The binder covers a patch of the target made of two short strands, the turn between them, and nearby loop and helix residues. That target is a DUF4240 domain-containing protein from Actinomycetes, and the binder is a helical minibinder of 72 residues.

Target sequence: MMPSDFWSVIGSNVITSRADVTAALDRVEQRLRELDPPDLVAFEGQLDQNLDALDLSSLASIPVELAGGLVLEQTTDHFLYARCACLLAGRETARSVLEESERFSDFVAPALQSAESLLYLARKEYEKRTGEPMS

Starting binder: MIEELVEEIIRSLKKEVGSQDEEDIRRRFEGLLRSKEGAPRAAVLRRAFKGFTEDQLAEVAFMLEVLMELED

The two are predicted to dock like this:
Amino acid sequence: MMPSDFWSVIGSNVITSRADVTAALDRVEQRLRELDPPDLVAFEGQLDQNLDALDLSSLASIPVELAGGLVLEQTTDHFLYARCACLLAGRETARSVLEESERFSDFVAPALQSAESLLYLARKEYEKRTGEPMS
Amino acid sequence: MIEELVEEIIRSLKKEVGSQDEEDIRRRFEGLLRSKEGAPRAAVLRRAFKGFTEDQLAEVAFMLEVLMELED
Repeated sequence: MMPSDFWSVIGSNVITSRADVTAALDRVEQRLRELDPPDLVAFEGQLDQNLDALDLSSLASIPVELAGGLVLEQTTDHFLYARCACLLAGRETARSVLEESERFSDFVAPALQSAESLLYLARKEYEKRTGEPMS
Repeated sequence: MIEELVEEIIRSLKKEVGSQDEEDIRRRFEGLLRSKEGAPRAAVLRRAFKGFTEDQLAEVAFMLEVLMELED
């Protein structure tokens, strides 16, 4: 299979739990295995572009509500991982968050931070295929 | 100010895991905060907080991350 764009590799996924994040990451990883090394580089570039598009103070300022009642601000790293979780949900979700920032609150739960792995999937596959790190 | 946030974190964790002693939670959390290695790996968290669910461990990791960012 040769997905022609970023969102074809991401797909559309329900992202409400750690298990949902794991399942979405597995699907993305499987699709990335179908890509040739130049397309893995293209995916990485598109990932960076979509993460940059979500790098907005209105999203970064959304608080994290913990189960015990404590409310904390996102850290720089947490905000990056929350954006990864948002992207894993798919194109329509990412678009809706840009239009209505409160929807981003669905992605700030600490349980979803395993979405961080999205940052590394294409690089790992590239190195596996070529024996070289992706620059 | 850091000390006050640590106390709020301990109280929050005690509410989540009511069966565990607050001083044990404090000792384990403060031990991780003082670690030289930065953010602890998942295996370290599971060992330090036996009985916590994976979601609770994710919250601990985030709380540590918040405190580490404040120290920087």

The binder's helix 1 lies against the target's turn and strand from A67 to L70, while helix 4 runs across target L66, P110 and T75. All structures and mutation effects here are inferred by computation, not measured. Each design is made from, and compared with, the best so far, called the template.

What happens when the binder changes R to D at position 41, in a loop, and E to M at position 71, in helix 4, where neither original residue steadily touches the target?

Result: Predicted affinity is higher, and this design becomes the template. Neither new residue makes steady contact, but the backbone of binder A58 gains a hydrogen bond to target Q113. Any benefit is probably indirect and cannot be assigned to either mutation alone.

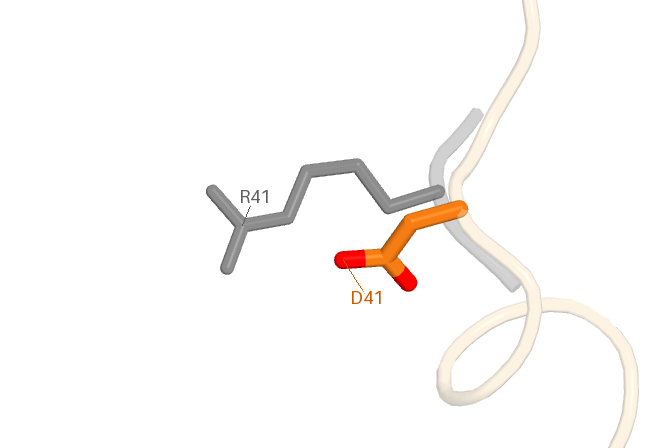
R to D at position 41, with no target residue near enough to draw; close-ups show old side chains in gray, new ones in orange and target residues in blue. In every panel, a dashed line is a polar contact in that particular model; the text goes by what most predictions agree on, which may be fewer bonds.

Binder K15 in helix 1 rests against target G68, and E54 in helix 4 against target R18. What follows from K to Q at position 15 with E to R at position 54?

Result: Predicted binding is much weaker. Q15 only grazes G68, and although R54 forms a backbone hydrogen bond to R18, helix 4 loses contacts with target Q74, T76 and Q113. Placing a positive charge beside R18 may be costly, as may loosening the contact at the turn.

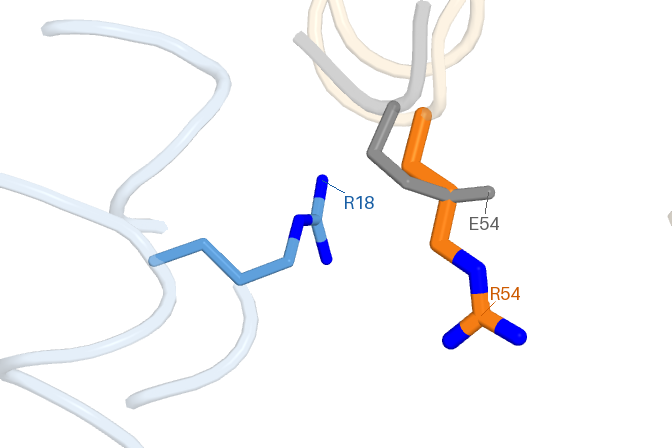
E to R at position 54, beside target R18.

In helix 1, S12 touches target L70 and K15 touches target G68. How does the binder fare with S to N at position 12 and K to R at position 15?

Result: Predicted affinity is about the same, so the template stays. N12 reaches target L66 and hydrogen-bonds to the backbone of G68, G69 and L70, while R15 bonds to that of G68. These additions may be offset by lost contacts from binder I9 to L70 and binder A58 to Q113.

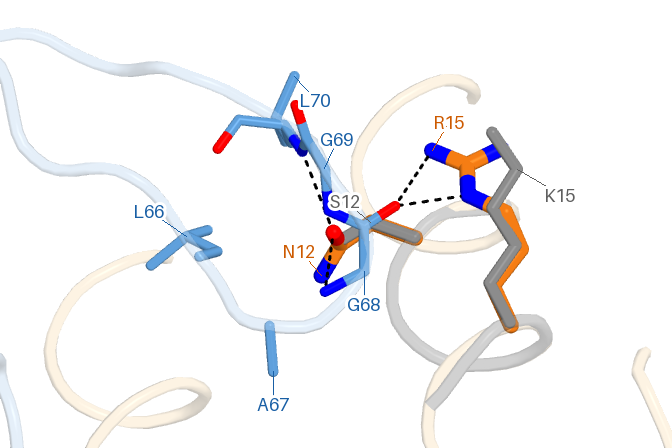
S to N at position 12 and K to R at position 15, with target L66 to L70.

What about S to A at position 12 and E to L at position 16, replacing helix 1 residues that meet target L70 and target A67 and G68, respectively?

Result: There is a predicted loss. A12 still meets L70, but L16 keeps only A67, and binder I9 and A58 lose their links to L70 and Q113. The turn's exposed backbone may be a poor partner for a bulky nonpolar leucine, though the two mutations are not separated.

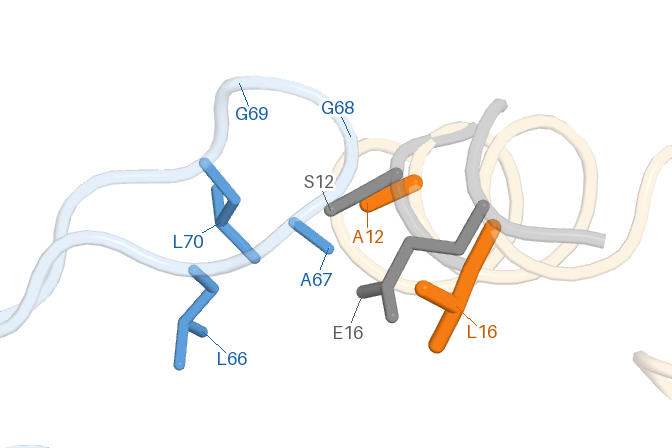
S to A at position 12 and E to L at position 16, with target L66 to L70.

With S12 on target L70 and K15 on target G68, what comes of S to Q at position 12 and K to I at position 15?

Result: Predicted affinity is lower. Q12 adds contacts with target L66 and G68 and bonds to the backbone of G69 and L70, but I15 hardly reaches G68, and binder I9 leaves L70. The shorter, branched isoleucine probably suits the turn less well than lysine.

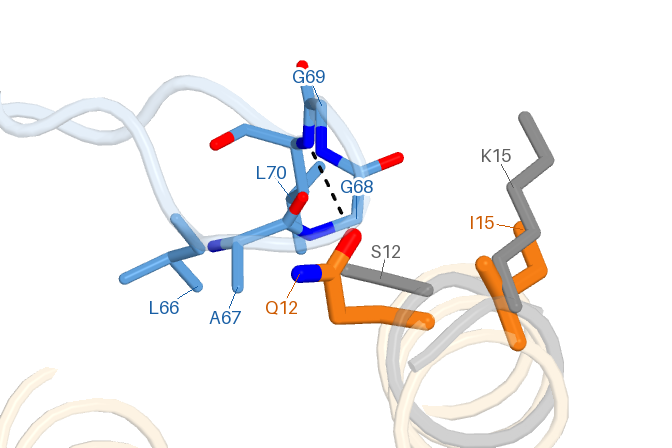
S to Q at position 12 and K to I at position 15, with target L66 to L70.

In helix 4, E59 lies against target L66 and P110 and bonds to the backbone of A67; E65 bonds to target T75, close to the like charge of D77. What is the effect of E to K at position 59 and E to F at position 65?

Result: The predicted loss is large, and the binder can no longer be placed reliably on the target. Replacing two hydrogen-bonding glutamates plausibly outweighs any relief of repulsion from D77.

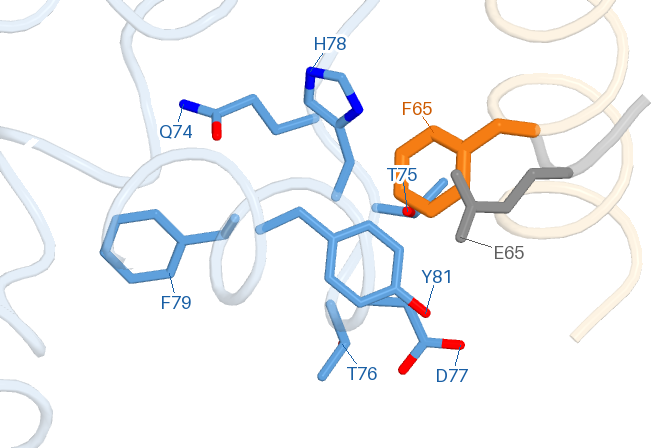
E to F at position 65, laid onto the template's pose near target T75, D77 and H78.

F62 in helix 4 nestles among target V64, L66, L72, Q74, H78 and P110, and its neighbor M63 touches L66. How do F to V at position 62 and M to W at position 63 play out?

Result: Predicted binding is far weaker, with no dependable model of the complex. Valine is probably too small for this largely nonpolar pocket, and tryptophan may crowd its edge.

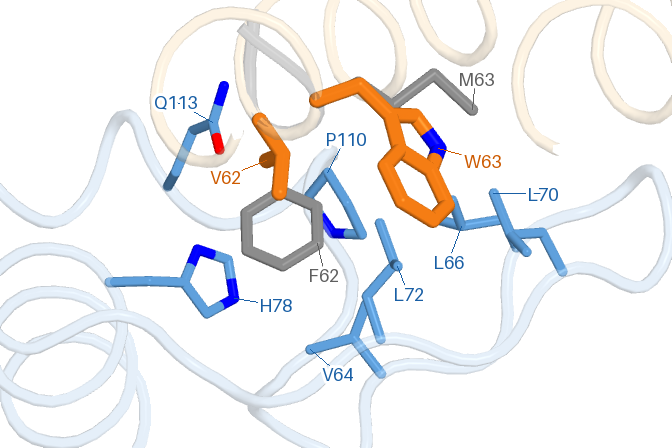
F to V at position 62 and M to W at position 63, laid onto the template's pose near target V64, L66, L72 and P110.

Binder A61 just brushes target Q113, beside F62 in its pocket. What if the mutations are A to N at position 61 and F to S at position 62?

Result: Predicted affinity is much lower, and the binder's placement is uncertain. Small, polar serine would leave the pocket unfilled. Both designs lacking F62 point to the ring's importance, although each carries a second mutation.

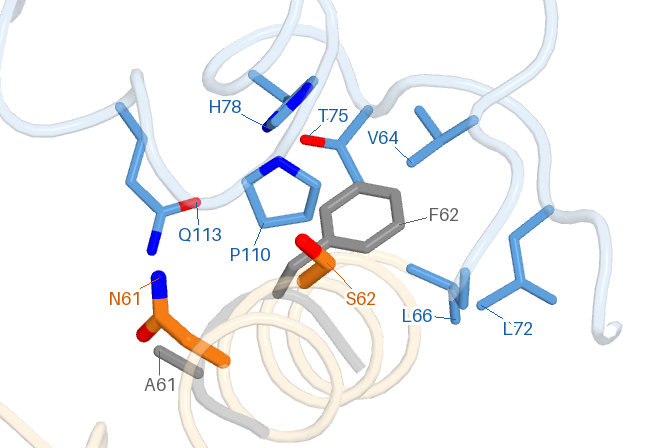
A to N at position 61 and F to S at position 62, laid onto the template's pose near target L66, H78, P110 and Q113.

Neither E23 in helix 2 nor L67 in helix 4 keeps contact with the target. What do E to D at position 23 and L to V at position 67 bring?

Result: They bring a predicted gain and join D41 and M71 in the new template. Neither shorter side chain engages the target, and binder I9 loses its contact with L70, so the contacts do not explain the improvement.

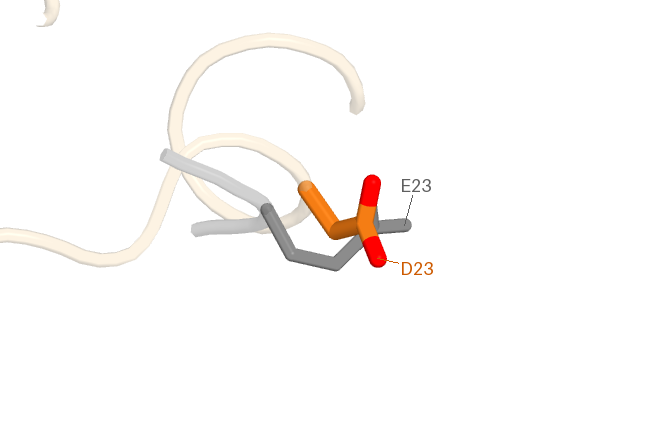
E to D at position 23, with no target residue near enough to draw.

In this template, K15 touches target G68, while E16 touches A67 and G68 and bonds to the G68 backbone. What follows from K to N at position 15 and E to R at position 16?

Result: Predicted binding is much weaker. R16 bonds to the A67 backbone, but N15 has no lasting contact. Binder E8 replaces S12 against L70, and helix 4 loses hydrogen bonds to target Q113 and T76, suggesting that changes at the turn shift the whole binder.

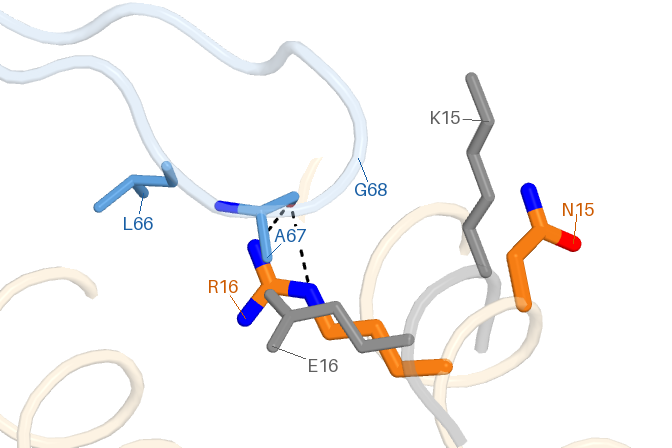
K to N at position 15 and E to R at position 16, with target L66, A67 and G68.

How does the binder respond to R to G at position 28 and E to Y at position 30, two helix 2 sites without steady target contact?

Result: Predicted affinity is essentially unchanged, and the template is kept. Binder I9 regains L70, but both new residues stay off the interface, which likely explains the tolerance.

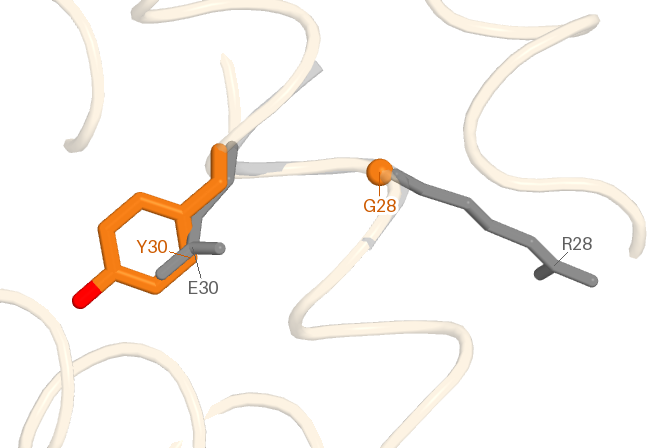
R to G at position 28 and E to Y at position 30, with no target residue near enough to draw.

In helix 4, A58 sits on target P110 with its backbone bonded to Q113, and E65 rests on and bonds to target T75. What comes of A to G at position 58 and E to Q at position 65?

Result: Predicted affinity is lower. Q65 bonds to T75 and Q113, but G58 scarcely meets P110 or Q113, and binder R46 approaches the like charge of target R18. Glycine may cost both packing and helix stability, though its effect is not isolated.

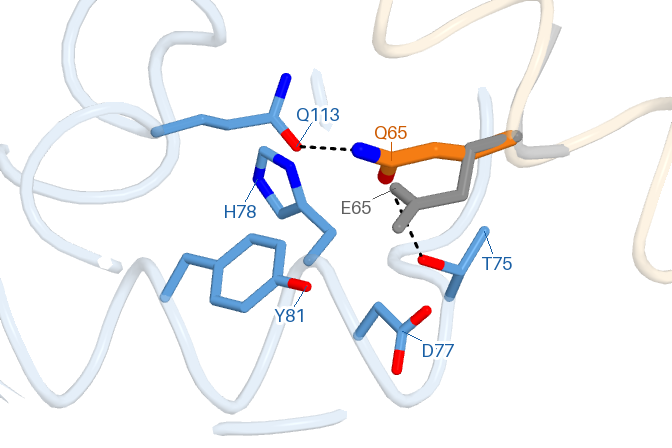
E to Q at position 65, with target T75, D77 and Q113.

Binder loop residues P40 and K50 have no steady target partners. What happens with P to K at position 40 and K to P at position 50?

Result: Predicted binding holds level, and the template stays. K40 lies against and hydrogen-bonds to target Y81 and forms a salt bridge with E116, while P50 remains unengaged. Such peripheral polar contacts may barely repay the cost of displacing water.

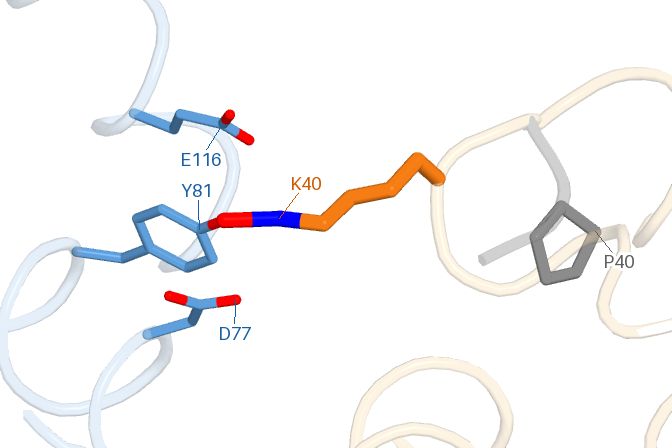
P to K at position 40, with the old binder laid onto the new pose near target D77, Y81 and E116.

What about K to R at position 15, which touches target G68, together with Q to Y at position 20, a loop site with no regular contact?

Result: There is no clear predicted gain or loss, and neither mutation is kept. R15 adds a bond to the G68 backbone, binder I9 regains L70, and Y20 finds no partner. Arginine appears to be an even substitute for lysine here.

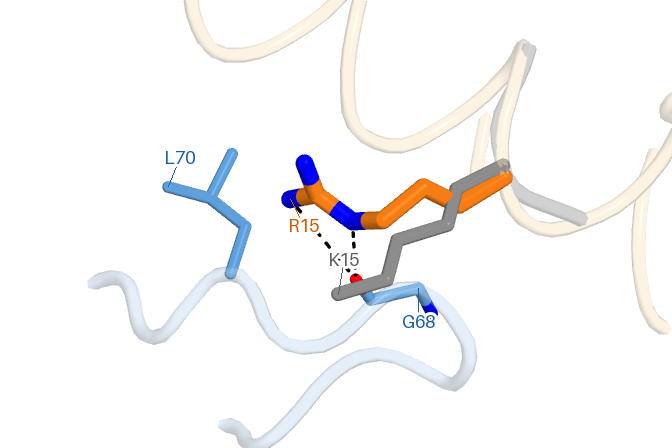
K to R at position 15, with target G68 and L70.

Binder E37 and K50 sit in loops, off the interface. How do E to S at position 37 and K to P at position 50 fare?

Result: Predicted affinity hardly moves, leaving the template in place. The likely reason is that neither replacement engages the target.

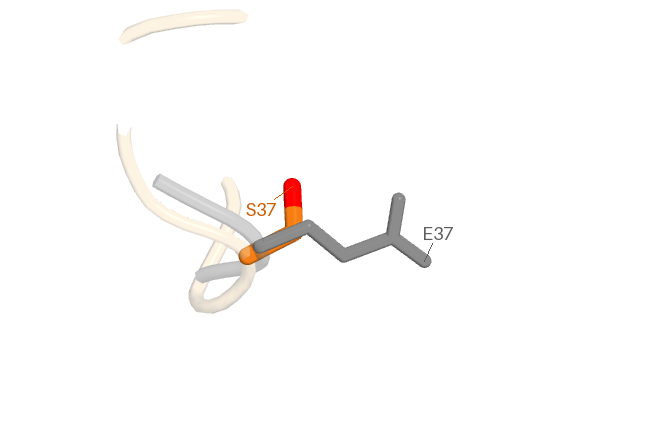
E to S at position 37, with no target residue near enough to draw.

Binder K15 and E16 both touch target G68, with E16 also bonding to its backbone and meeting A67. What is the effect of K to R at position 15 with E to A at position 16?

Result: Predicted binding is about as strong as before, so the template stands. A16 touches only A67, while R15 bonds to the G68 backbone; binder I9 and E59 pick up contacts with L70 and A67, respectively. Arginine may make up for the bond that glutamate supplied.

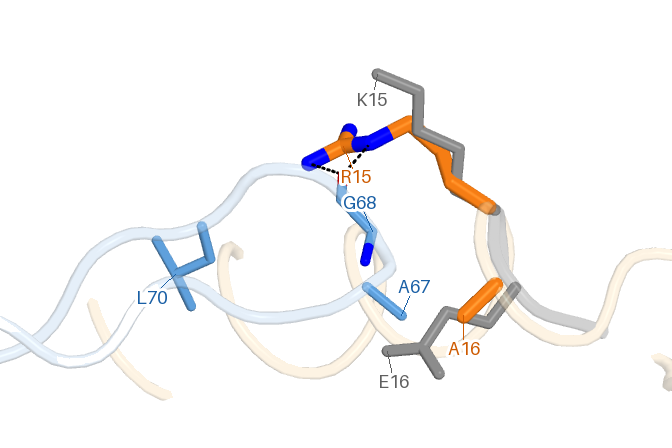
K to R at position 15 and E to A at position 16, with target A67, G68 and L70.

What follows from K to P at position 50, in a loop, and V to L at position 67, in helix 4, where neither current residue steadily meets the target?

Result: Predicted affinity is similar, and the template is retained. Neither new residue makes steady contact, though binder I9 regains L70. Restoring leucine at little cost hints that V67 is not essential to the earlier predicted gain.

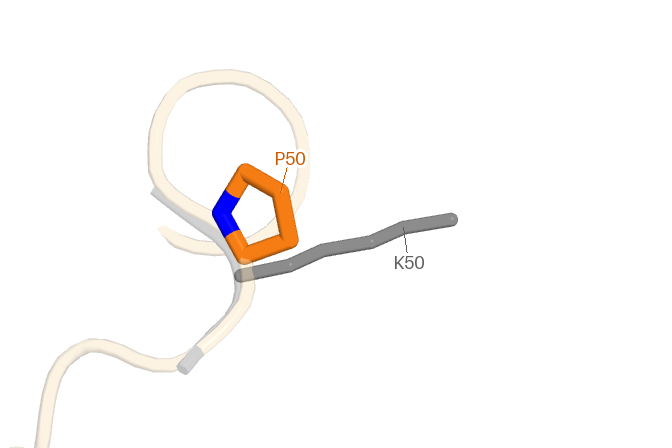
K to P at position 50, with no target residue near enough to draw.

The best design overall has higher predicted affinity than the start and a confidently modelled interface. It carries E to D at position 23, R to D at position 41, L to V at position 67 and E to M at position 71, none in steady contact with the target.

Final binder: MIEELVEEIIRSLKKEVGSQDEDDIRRRFEGLLRSKEGAPDAAVLRRAFKGFTEDQLAEVAFMLEVVMELMD

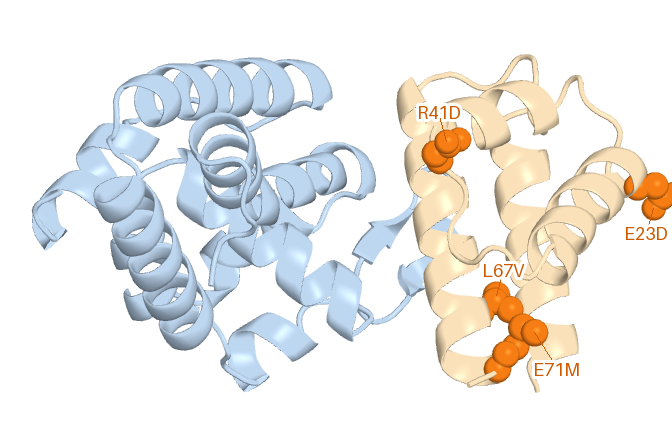
The final complex, with the target pale blue, the binder pale orange and side chains that differ from the start as orange spheres.

The predictions favor a binder that keeps its helix 4 face intact: aromatic F62 in the pocket lined by target V64, L66, L72, H78 and P110, with M63 on L66, A58 on P110 and V66 on T75. Around these, binder E59, E65 and E69 hydrogen-bond to target A67, T75 and T76, respectively, and E54 lies beside target R18. On helix 1, they favor a small polar residue (S or N) at position 12, a long positive one (K or R) at 15, and E at 16, or A when paired with R15.

Because the mutations come in pairs, individual blame is tentative. The predictions argue against shrinking F62, glycine at 58, positive charges at 16, 54 or 59, bulky nonpolar residues at 16 or 65, and shorter neutral residues at 15. Extra hydrogen bonds or a salt bridge at the rim do not by themselves ensure stronger predicted binding.